Reshaping an antibody against ribosome-binding factor A

The surface this antibody covers on bacterial ribosome-binding factor A runs from the side of a helix, over a loop and onto neighbouring strands, with more helices at its rim. It mixes hydrophobic side chains with polar ones and stretches of accessible backbone. Every structure and binding change described here comes from computation, and none has been measured.

The target sequence is: MAKIRTGRVGEQIKKELSLLIQTELKDPRIGFITVTGVDVTNDLSQAKVYLSVLGDEEQKTSSLKALDKANGYLRSELGKRIRLRHIPELIFKIDESIAYGSRIEKLLSDIDKDEK

The starting antibody, a pair of heavy-chain and light-chain variable domains, is: VH: EVQLQESGPSLVKPSQTLSLTCSVTGDSITSGYWSWIRKFPGNKLEYMGYISYSGSTYYHPSLKSRISITRDTSKNQHYLQLSSVTTEDTATYYCANGLLEYWGEGTLVTVSA VL: DIVLTQSPATLSVTPGDSVSLSCRASQSFEYNLHWYQQKSHESPRLLIKYLSVRASGIPSRFSGSGSGTDFTLSINSVETEDFGMYFCQQLIANGLTFGGGTKLEIK

Co-folded model of the target and the binder:
Amino acid sequence: MAKIRTGRVGEQIKKELSLLIQTELKDPRIGFITVTGVDVTNDLSQAKVYLSVLGDEEQKTSSLKALDKANGYLRSELGKRIRLRHIPELIFKIDESIAYGSRIEKLLSDIDKDEK
Amino acid sequence: EVQLQESGPSLVKPSQTLSLTCSVTGDSITSGYWSWIRKFPGNKLEYMGYISYSGSTYYHPSLKSRISITRDTSKNQHYLQLSSVTTEDTATYYCANGLLEYWGEGTLVTVSA
Amino acid sequence: DIVLTQSPATLSVTPGDSVSLSCRASQSFEYNLHWYQQKSHESPRLLIKYLSVRASGIPSRFSGSGSGTDFTLSINSVETEDFGMYFCQQLIANGLTFGGGTKLEIK
Repeated sequence: MAKIRTGRVGEQIKKELSLLIQTELKDPRIGFITVTGVDVTNDLSQAKVYLSVLGDEEQKTSSLKALDKANGYLRSELGKRIRLRHIPELIFKIDESIAYGSRIEKLLSDIDKDEK
Repeated sequence: EVQLQESGPSLVKPSQTLSLTCSVTGDSITSGYWSWIRKFPGNKLEYMGYISYSGSTYYHPSLKSRISITRDTSKNQHYLQLSSVTTEDTATYYCANGLLEYWGEGTLVTVSA
Repeated sequence: DIVLTQSPATLSVTPGDSVSLSCRASQSFEYNLHWYQQKSHESPRLLIKYLSVRASGIPSRFSGSGSGTDFTLSINSVETEDFGMYFCQQLIANGLTFGGGTKLEIK
């Protein structure tokens, strides 16, 4: 039950953030950013937003700083677009699964699983 | 409104360096991202890379040993250099803004002996 | 990297027909699929961004949809100015790729 609801909330946030980041933010550091996943906590208090950034480590850092600066604005805009009592706190992270062969690791998790 | 215009030689000999200029008006190249794309005969598009607002670059892995993207912020221009060209580098070359919303007119570069 | 395969390679239609252009990805992804139009003697033009959002000035007869590996550009009631090439494009980390294109031509 909670896993299904958080999955739906995560997909809604992923869709709306993907659009907001590219259409509403004017920060020149925003460039080739993709929202690759959103994991919402069971109590809906936090949303981990995973990003892929086309560029080197400096571009990844600059992109995170730009999104962190825009965090309040993005959360406010999500509140206008998503029907939730409380919009989760947004935590932006670089998607390290791209460095491990993208999302293929998730598809192969039953075959070869490295515990973290 | 952003406008982009490519310029450079239309004919380059094999083993030489292809050099193109993108002139940008309506925005500063010190803001956002500025890209190069090429279209081969047969309508295949390939993203080549960008130069960012800070001068940092990204290059397509298949080109990384031969490509250089640089800029002159005082002229509001960015430049493409592709070394050691072969006939397979014959294409129409475009510059574009970072989200590929605005494209230049394109310039055909033919690599022929 | 992700390969985008567009089909059909050529689509011959009469103005007024409604059509769908297919873009299939070698790996699943969401939302980061974009569509471009290139008419003869023109530069590519952004039509649809982020799967389904029309770019500024794009008529409502153009729409995008899809999920997973299968994406579609739909043109409701093709007009004569719509003939030309159509390309899909994706951006996932370390890869920005285009499809091979579909030529929309008059029957």

Residues are numbered sequentially along each chain. Antibody residues carry their chain's name, and all others belong to the target. Each mutant is built on the current lead, the best design up to that point, and compared with it.

Under light-chain Y50H + I92Y, the predicted affinity moves upward. In CDR-L2, the tyrosine lies against the target's L19 and Q22 and hydrogen-bonds to Q22. The smaller histidine stays against both, adds S18 and bonds to the S18 backbone instead. In CDR-L3, the isoleucine only grazes the target, whereas tyrosine spreads across T34, T36 and I98. Light-chain N32 loses its bond to T34, but the broader coverage plausibly outweighs that. Neither mutation can be credited alone, and both enter the current lead.

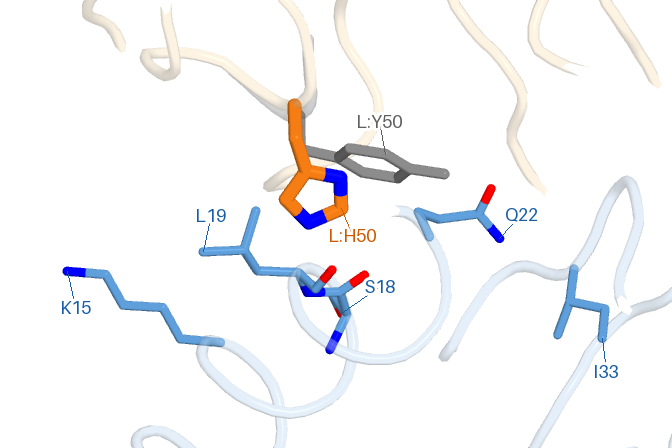
Light-chain Y50H near the target's S18, L19 and Q22, with the old side chain in gray, the new one in orange and target residues in blue. The close-ups each come from a single predicted structure, whose polar contacts are dashed; the text goes by what most predictions agree on, which may be fewer bonds.

Heavy-chain Y33W renders the antibody less potent at binding in the prediction. This CDR-H1 tyrosine rests along the target's I30, G31 and F32 and hydrogen-bonds to both Q59 and the R29 backbone. Tryptophan keeps G31 and F32 and finds the P28 backbone, but gives up the original bonds. Nearby heavy-chain residues pick up Q59, apparently without making up for the lost hydroxyl. The tyrosine stays.

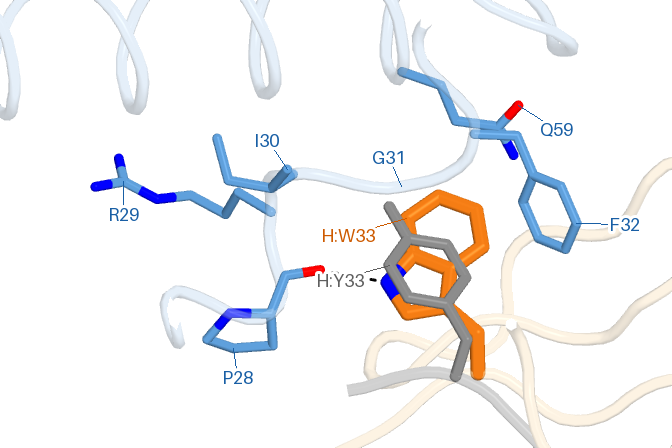
Heavy-chain Y33W beside the target's P28 to F32 loop and Q59.

If heavy-chain S52Y + light-chain A93T is made, the antibody is expected to bind worse. The new CDR-H2 tyrosine reaches the target's R29, Q59 and S62, where serine only brushes Q59. It bonds to S62, but heavy-chain Y53 loses its own bond there and heavy-chain Y33 loses some contact with Q59, so the ring may be displacing its neighbours. In CDR-L3, threonine simply repeats alanine's contacts with the target's S52 and I98. Both mutations are dropped.

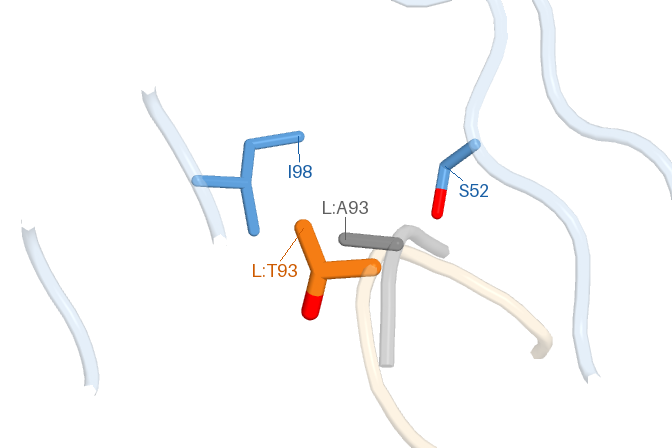
Light-chain A93T with the target's S52 and I98.

The heavy-chain L99R change is predicted to help binding. Leucine at this CDR-H3 position hardly reaches the target's Q22, while the longer arginine hydrogen-bonds to that residue's backbone. Backbone carbonyls near the end of a helix are often free to accept a bond, which probably suits arginine's donor-rich tip. The mutation joins the current lead.

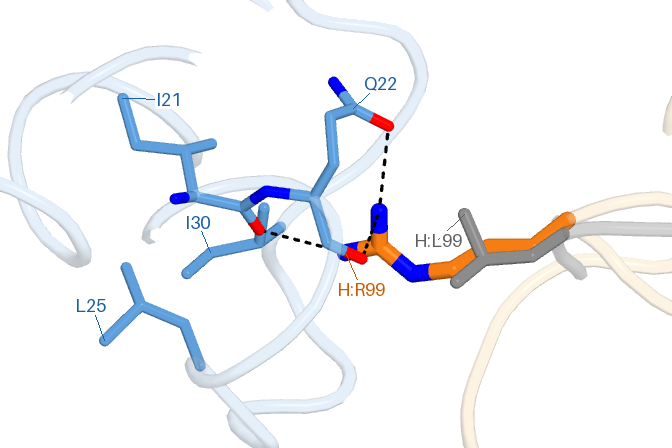
Heavy-chain L99R near the target's I21, Q22, L25 and I30.

Following heavy-chain Y53N + Y58F, the antibody is modelled to bind less tightly. Both sites are in CDR-H2. Asparagine keeps the first tyrosine's contact with the target's P28 but loses R29 and the bond to S62. Phenylalanine keeps the second tyrosine's contact with L54 but loses G55. Heavy-chain Y33 also lets go of the R29 backbone. Any of these losses could contribute, and the pair is set aside.

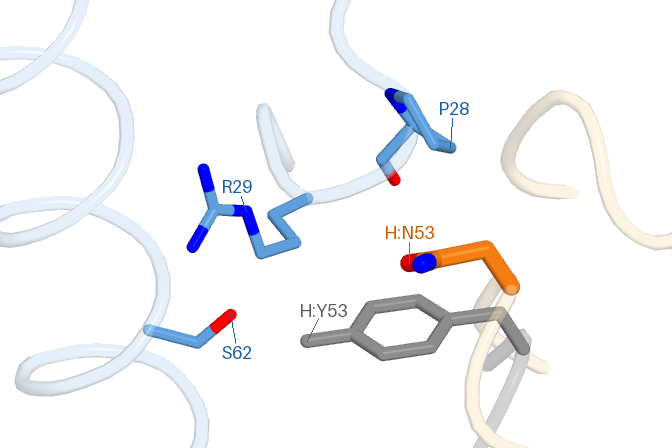
Heavy-chain Y53N with the target's P28, R29 and S62.

Under heavy-chain Y53S, the computed affinity stays about the same. Serine also gives up the target's R29 and S62, but it stays against P28 and bonds to its backbone. Elsewhere, light-chain H50 gains a bond to Q22 and light-chain N94 loses one to S102. The ring seems dispensable here, perhaps because the new bonds compensate. With no clear gain, the current lead keeps its tyrosine.

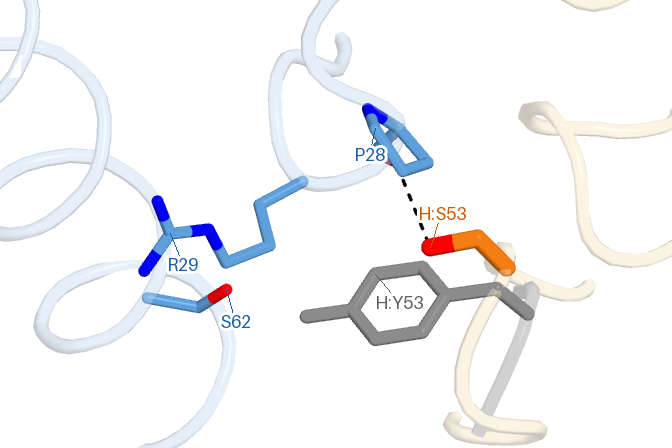
Heavy-chain Y53S with the target's P28, R29 and S62.

Heavy-chain Y33H + light-chain L91I makes for a less potent binder in the model. Histidine touches the target's G31 and F32 but lacks tyrosine's bonds to R29 and Q59. In CDR-L3, isoleucine keeps leucine's contact with F32, yet loses L54 and the bond from its own backbone to T34. A shorter ring and a branch close to the backbone could each spoil the fit. Neither is kept.

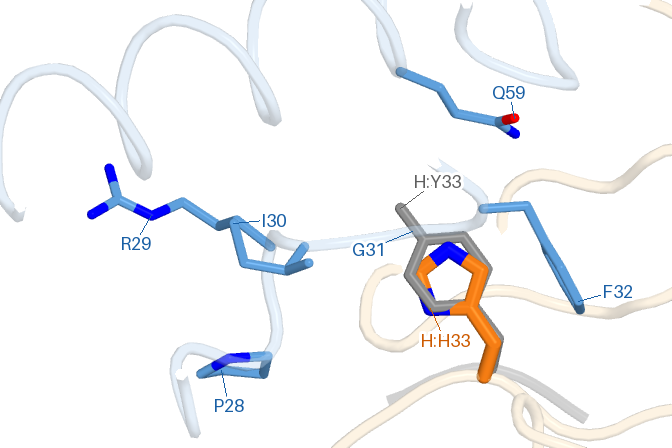
Heavy-chain Y33H beside the target's P28 to F32 loop and Q59.

With light-chain N32D + L91W, the antibody is expected to bind better. Tryptophan gives up leucine's contact with the target's L54, but keeps F32 and the bond to T34 and adds a hydrogen bond to the I33 backbone. Its indole offers both a broad face and an NH donor, a plausible match for a strand beside a phenylalanine. In CDR-L1, aspartate settles against T34, which asparagine only skims. Heavy-chain R99 and L100 now meet F32 as well, while heavy-chain Y47 leaves it and light-chain A93 loses its bond to the target's S52. Both mutations are carried forward.

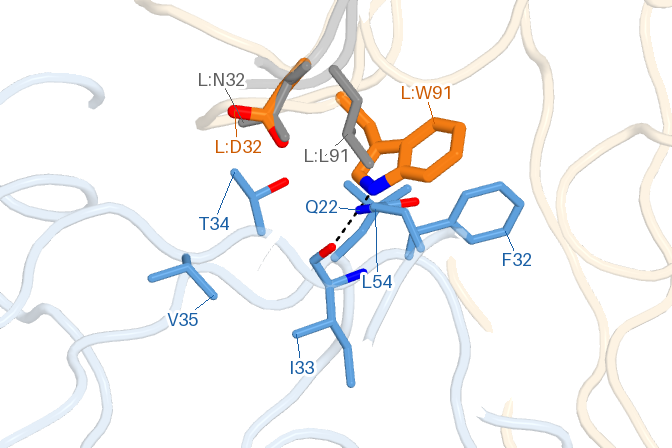
Light-chain N32D + L91W with the target's F32, I33, T34 and L54.

The heavy-chain Y53K + L100Q change hurts predicted binding badly. It replaces a tyrosine that touches the target's R29 and S62, and a CDR-H3 leucine that lies against F32. The mutant cannot be placed reliably on the target, so there are no new contacts to read. Lysine might be repelled by R29, and glutamine might be too polar for F32, but these are guesses. The current lead stands.

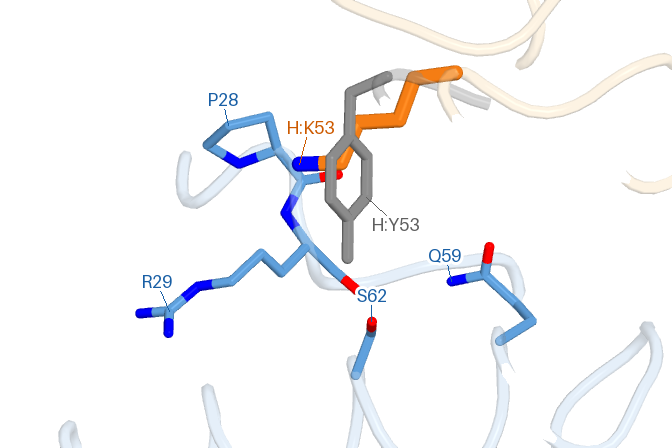
Heavy-chain Y53K with the target's P28, R29, Q59 and S62.

After heavy-chain S35G + light-chain W91F, the antibody is predicted to bind less tightly. The CDR-H1 serine has only a glancing contact with the target's F32, and glycine has no lasting one. Phenylalanine fits against F32, I33 and L54, but its ring cannot donate a bond to the I33 backbone. Heavy-chain R99 also loses its bond to the I21 backbone, its partner in the current lead. The missing indole NH is a likely cause, though glycine may contribute. Both are discarded.

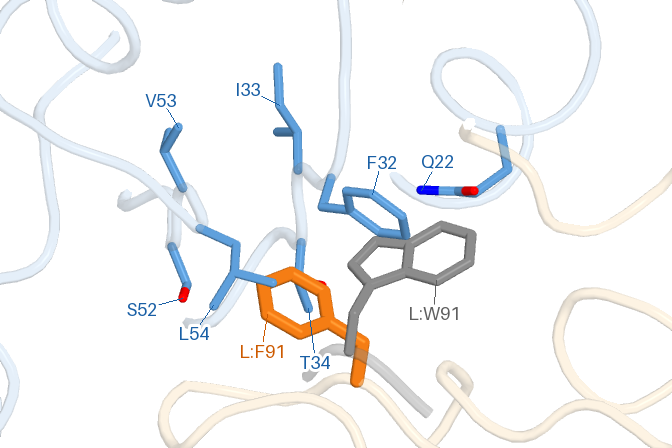
Light-chain W91F with the target's F32, I33, T34 and L54.

Under heavy-chain Y33Q, the modelled affinity falls. Glutamine touches only the target's F32, abandoning tyrosine's contacts along R29 to G31 and with Q59. Tryptophan, histidine and glutamine can all form hydrogen bonds, yet none reproduces tyrosine's, which suggests that the exact placement of its hydroxyl matters. The tyrosine remains.

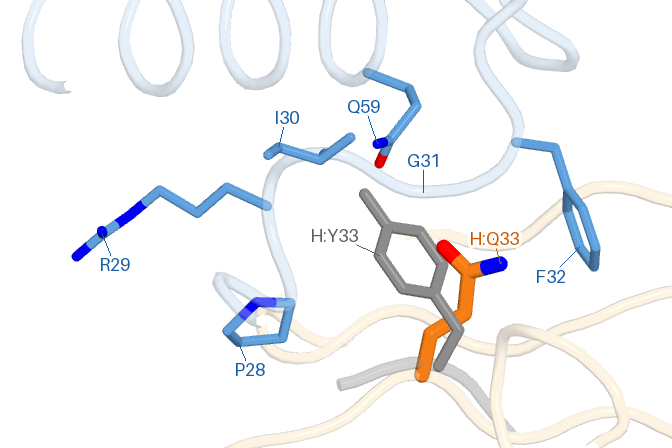
Heavy-chain Y33Q beside the target's P28 to F32 loop and Q59.

Heavy-chain Y50L + light-chain H50W renders the antibody far less potent at binding, by prediction. In the current lead, this CDR-H2 tyrosine touches the target's F32 and L54 and bonds to the L54 backbone, while the histidine sits against the helix and bonds to the L19 backbone. The mutant yields no trustworthy bound structure. Leucine has no hydroxyl and tryptophan may crowd the helix, but the cause is unresolved. Neither mutation is retained.

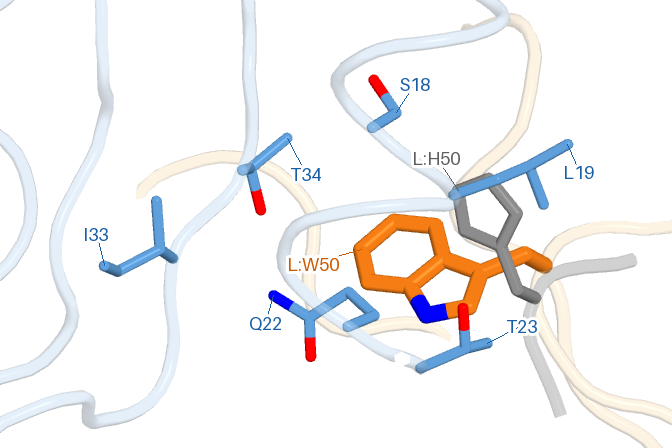
Light-chain H50W near the target's S18, L19, Q22 and T23.

If heavy-chain R99L + light-chain Y92N is made, the antibody is computed to bind worse. Leucine preserves arginine's contacts with the target's G31 and F32 but cannot bond to the I21 backbone, consistent with the earlier gain coming from arginine's polar tip. Asparagine leaves T34 and T36 and touches I98 instead, and light-chain H50 loses its bond to L19. The mutations may share the cost, and both are rejected.

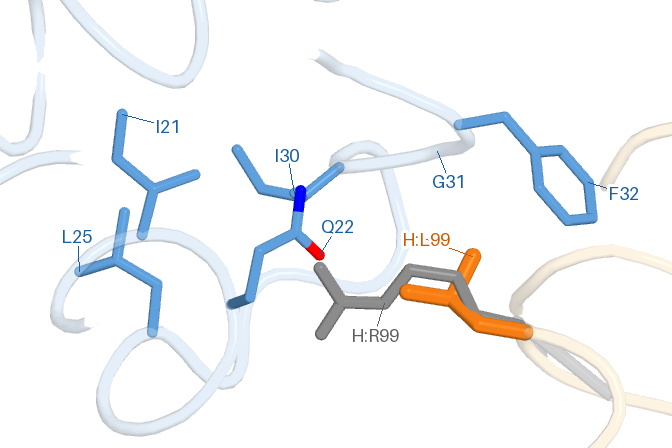
Heavy-chain R99L near the target's I21, Q22, G31 and F32.

The light-chain W91L + Y92I change hurts binding in the model. It restores two starting residues. Leucine touches the target's F32, I33 and L54 without tryptophan's bond to I33, and isoleucine leaves T34 and T36 to just graze the target's S52. Light-chain F29 moves onto those threonines, apparently too little to compensate. Both aromatic residues stay.

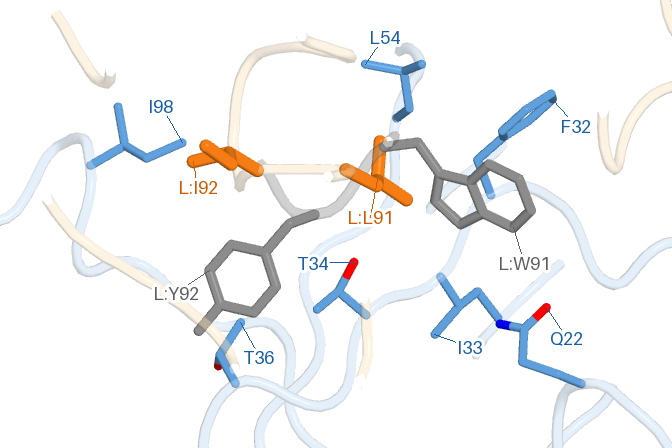
Light-chain W91L + Y92I with the target's F32, I33, T34 and T36.

Following light-chain W91L alone, the antibody is expected to bind less tightly. Leucine regains the target's L54 but again lacks the bond to I33, and heavy-chain R99 slips away from G31 and F32. New bonds elsewhere do not rescue it. This isolates tryptophan as a contributor, probably through its own bond and by supporting CDR-H3, and it is kept.

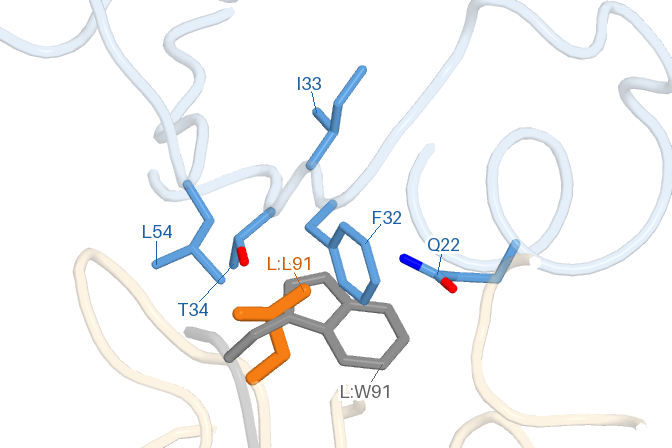
Light-chain W91L with the target's F32, I33, T34 and L54.

The best design overall carries heavy-chain L99R with light-chain N32D + Y50H + L91W + I92Y. It is predicted to bind far better than the starting antibody, with a confidently modelled interface.

Its sequence is: VH: EVQLQESGPSLVKPSQTLSLTCSVTGDSITSGYWSWIRKFPGNKLEYMGYISYSGSTYYHPSLKSRISITRDTSKNQHYLQLSSVTTEDTATYYCANGRLEYWGEGTLVTVSA VL: DIVLTQSPATLSVTPGDSVSLSCRASQSFEYDLHWYQQKSHESPRLLIKHLSVRASGIPSRFSGSGSGTDFTLSINSVETEDFGMYFCQQWYANGLTFGGGTKLEIK

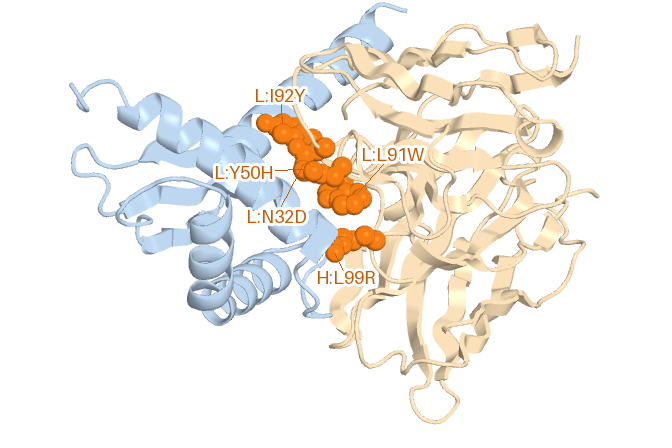
The whole final complex, with the target in pale blue, the antibody in pale orange and the side chains that differ from the start as orange spheres.

For this target, the predictions favor surrounding F32 with hydrophobic side chains while hydrogen-bonding to the nearby backbone. The clearest preferences are tyrosine at heavy-chain 33 for R29 and Q59, tryptophan at light-chain 91 for F32 and I33, and arginine at heavy-chain 99 for the backbone around I21 and Q22. With support only from paired mutations, they also favor a compact histidine at light-chain 50 against the helix, tyrosine at light-chain 92 over T34 and T36, and keeping heavy-chain Y50 and L100 beside F32. Light-chain D32 is never tested alone, and heavy-chain 53 tolerates serine.

The predictions argue against trading a well-placed hydrogen-bond donor for a purely hydrophobic side chain, or assuming that another polar residue can stand in for heavy-chain Y33. They also suggest caution with extra bulk at heavy-chain 52, where new contacts seem to come at the neighbours' expense.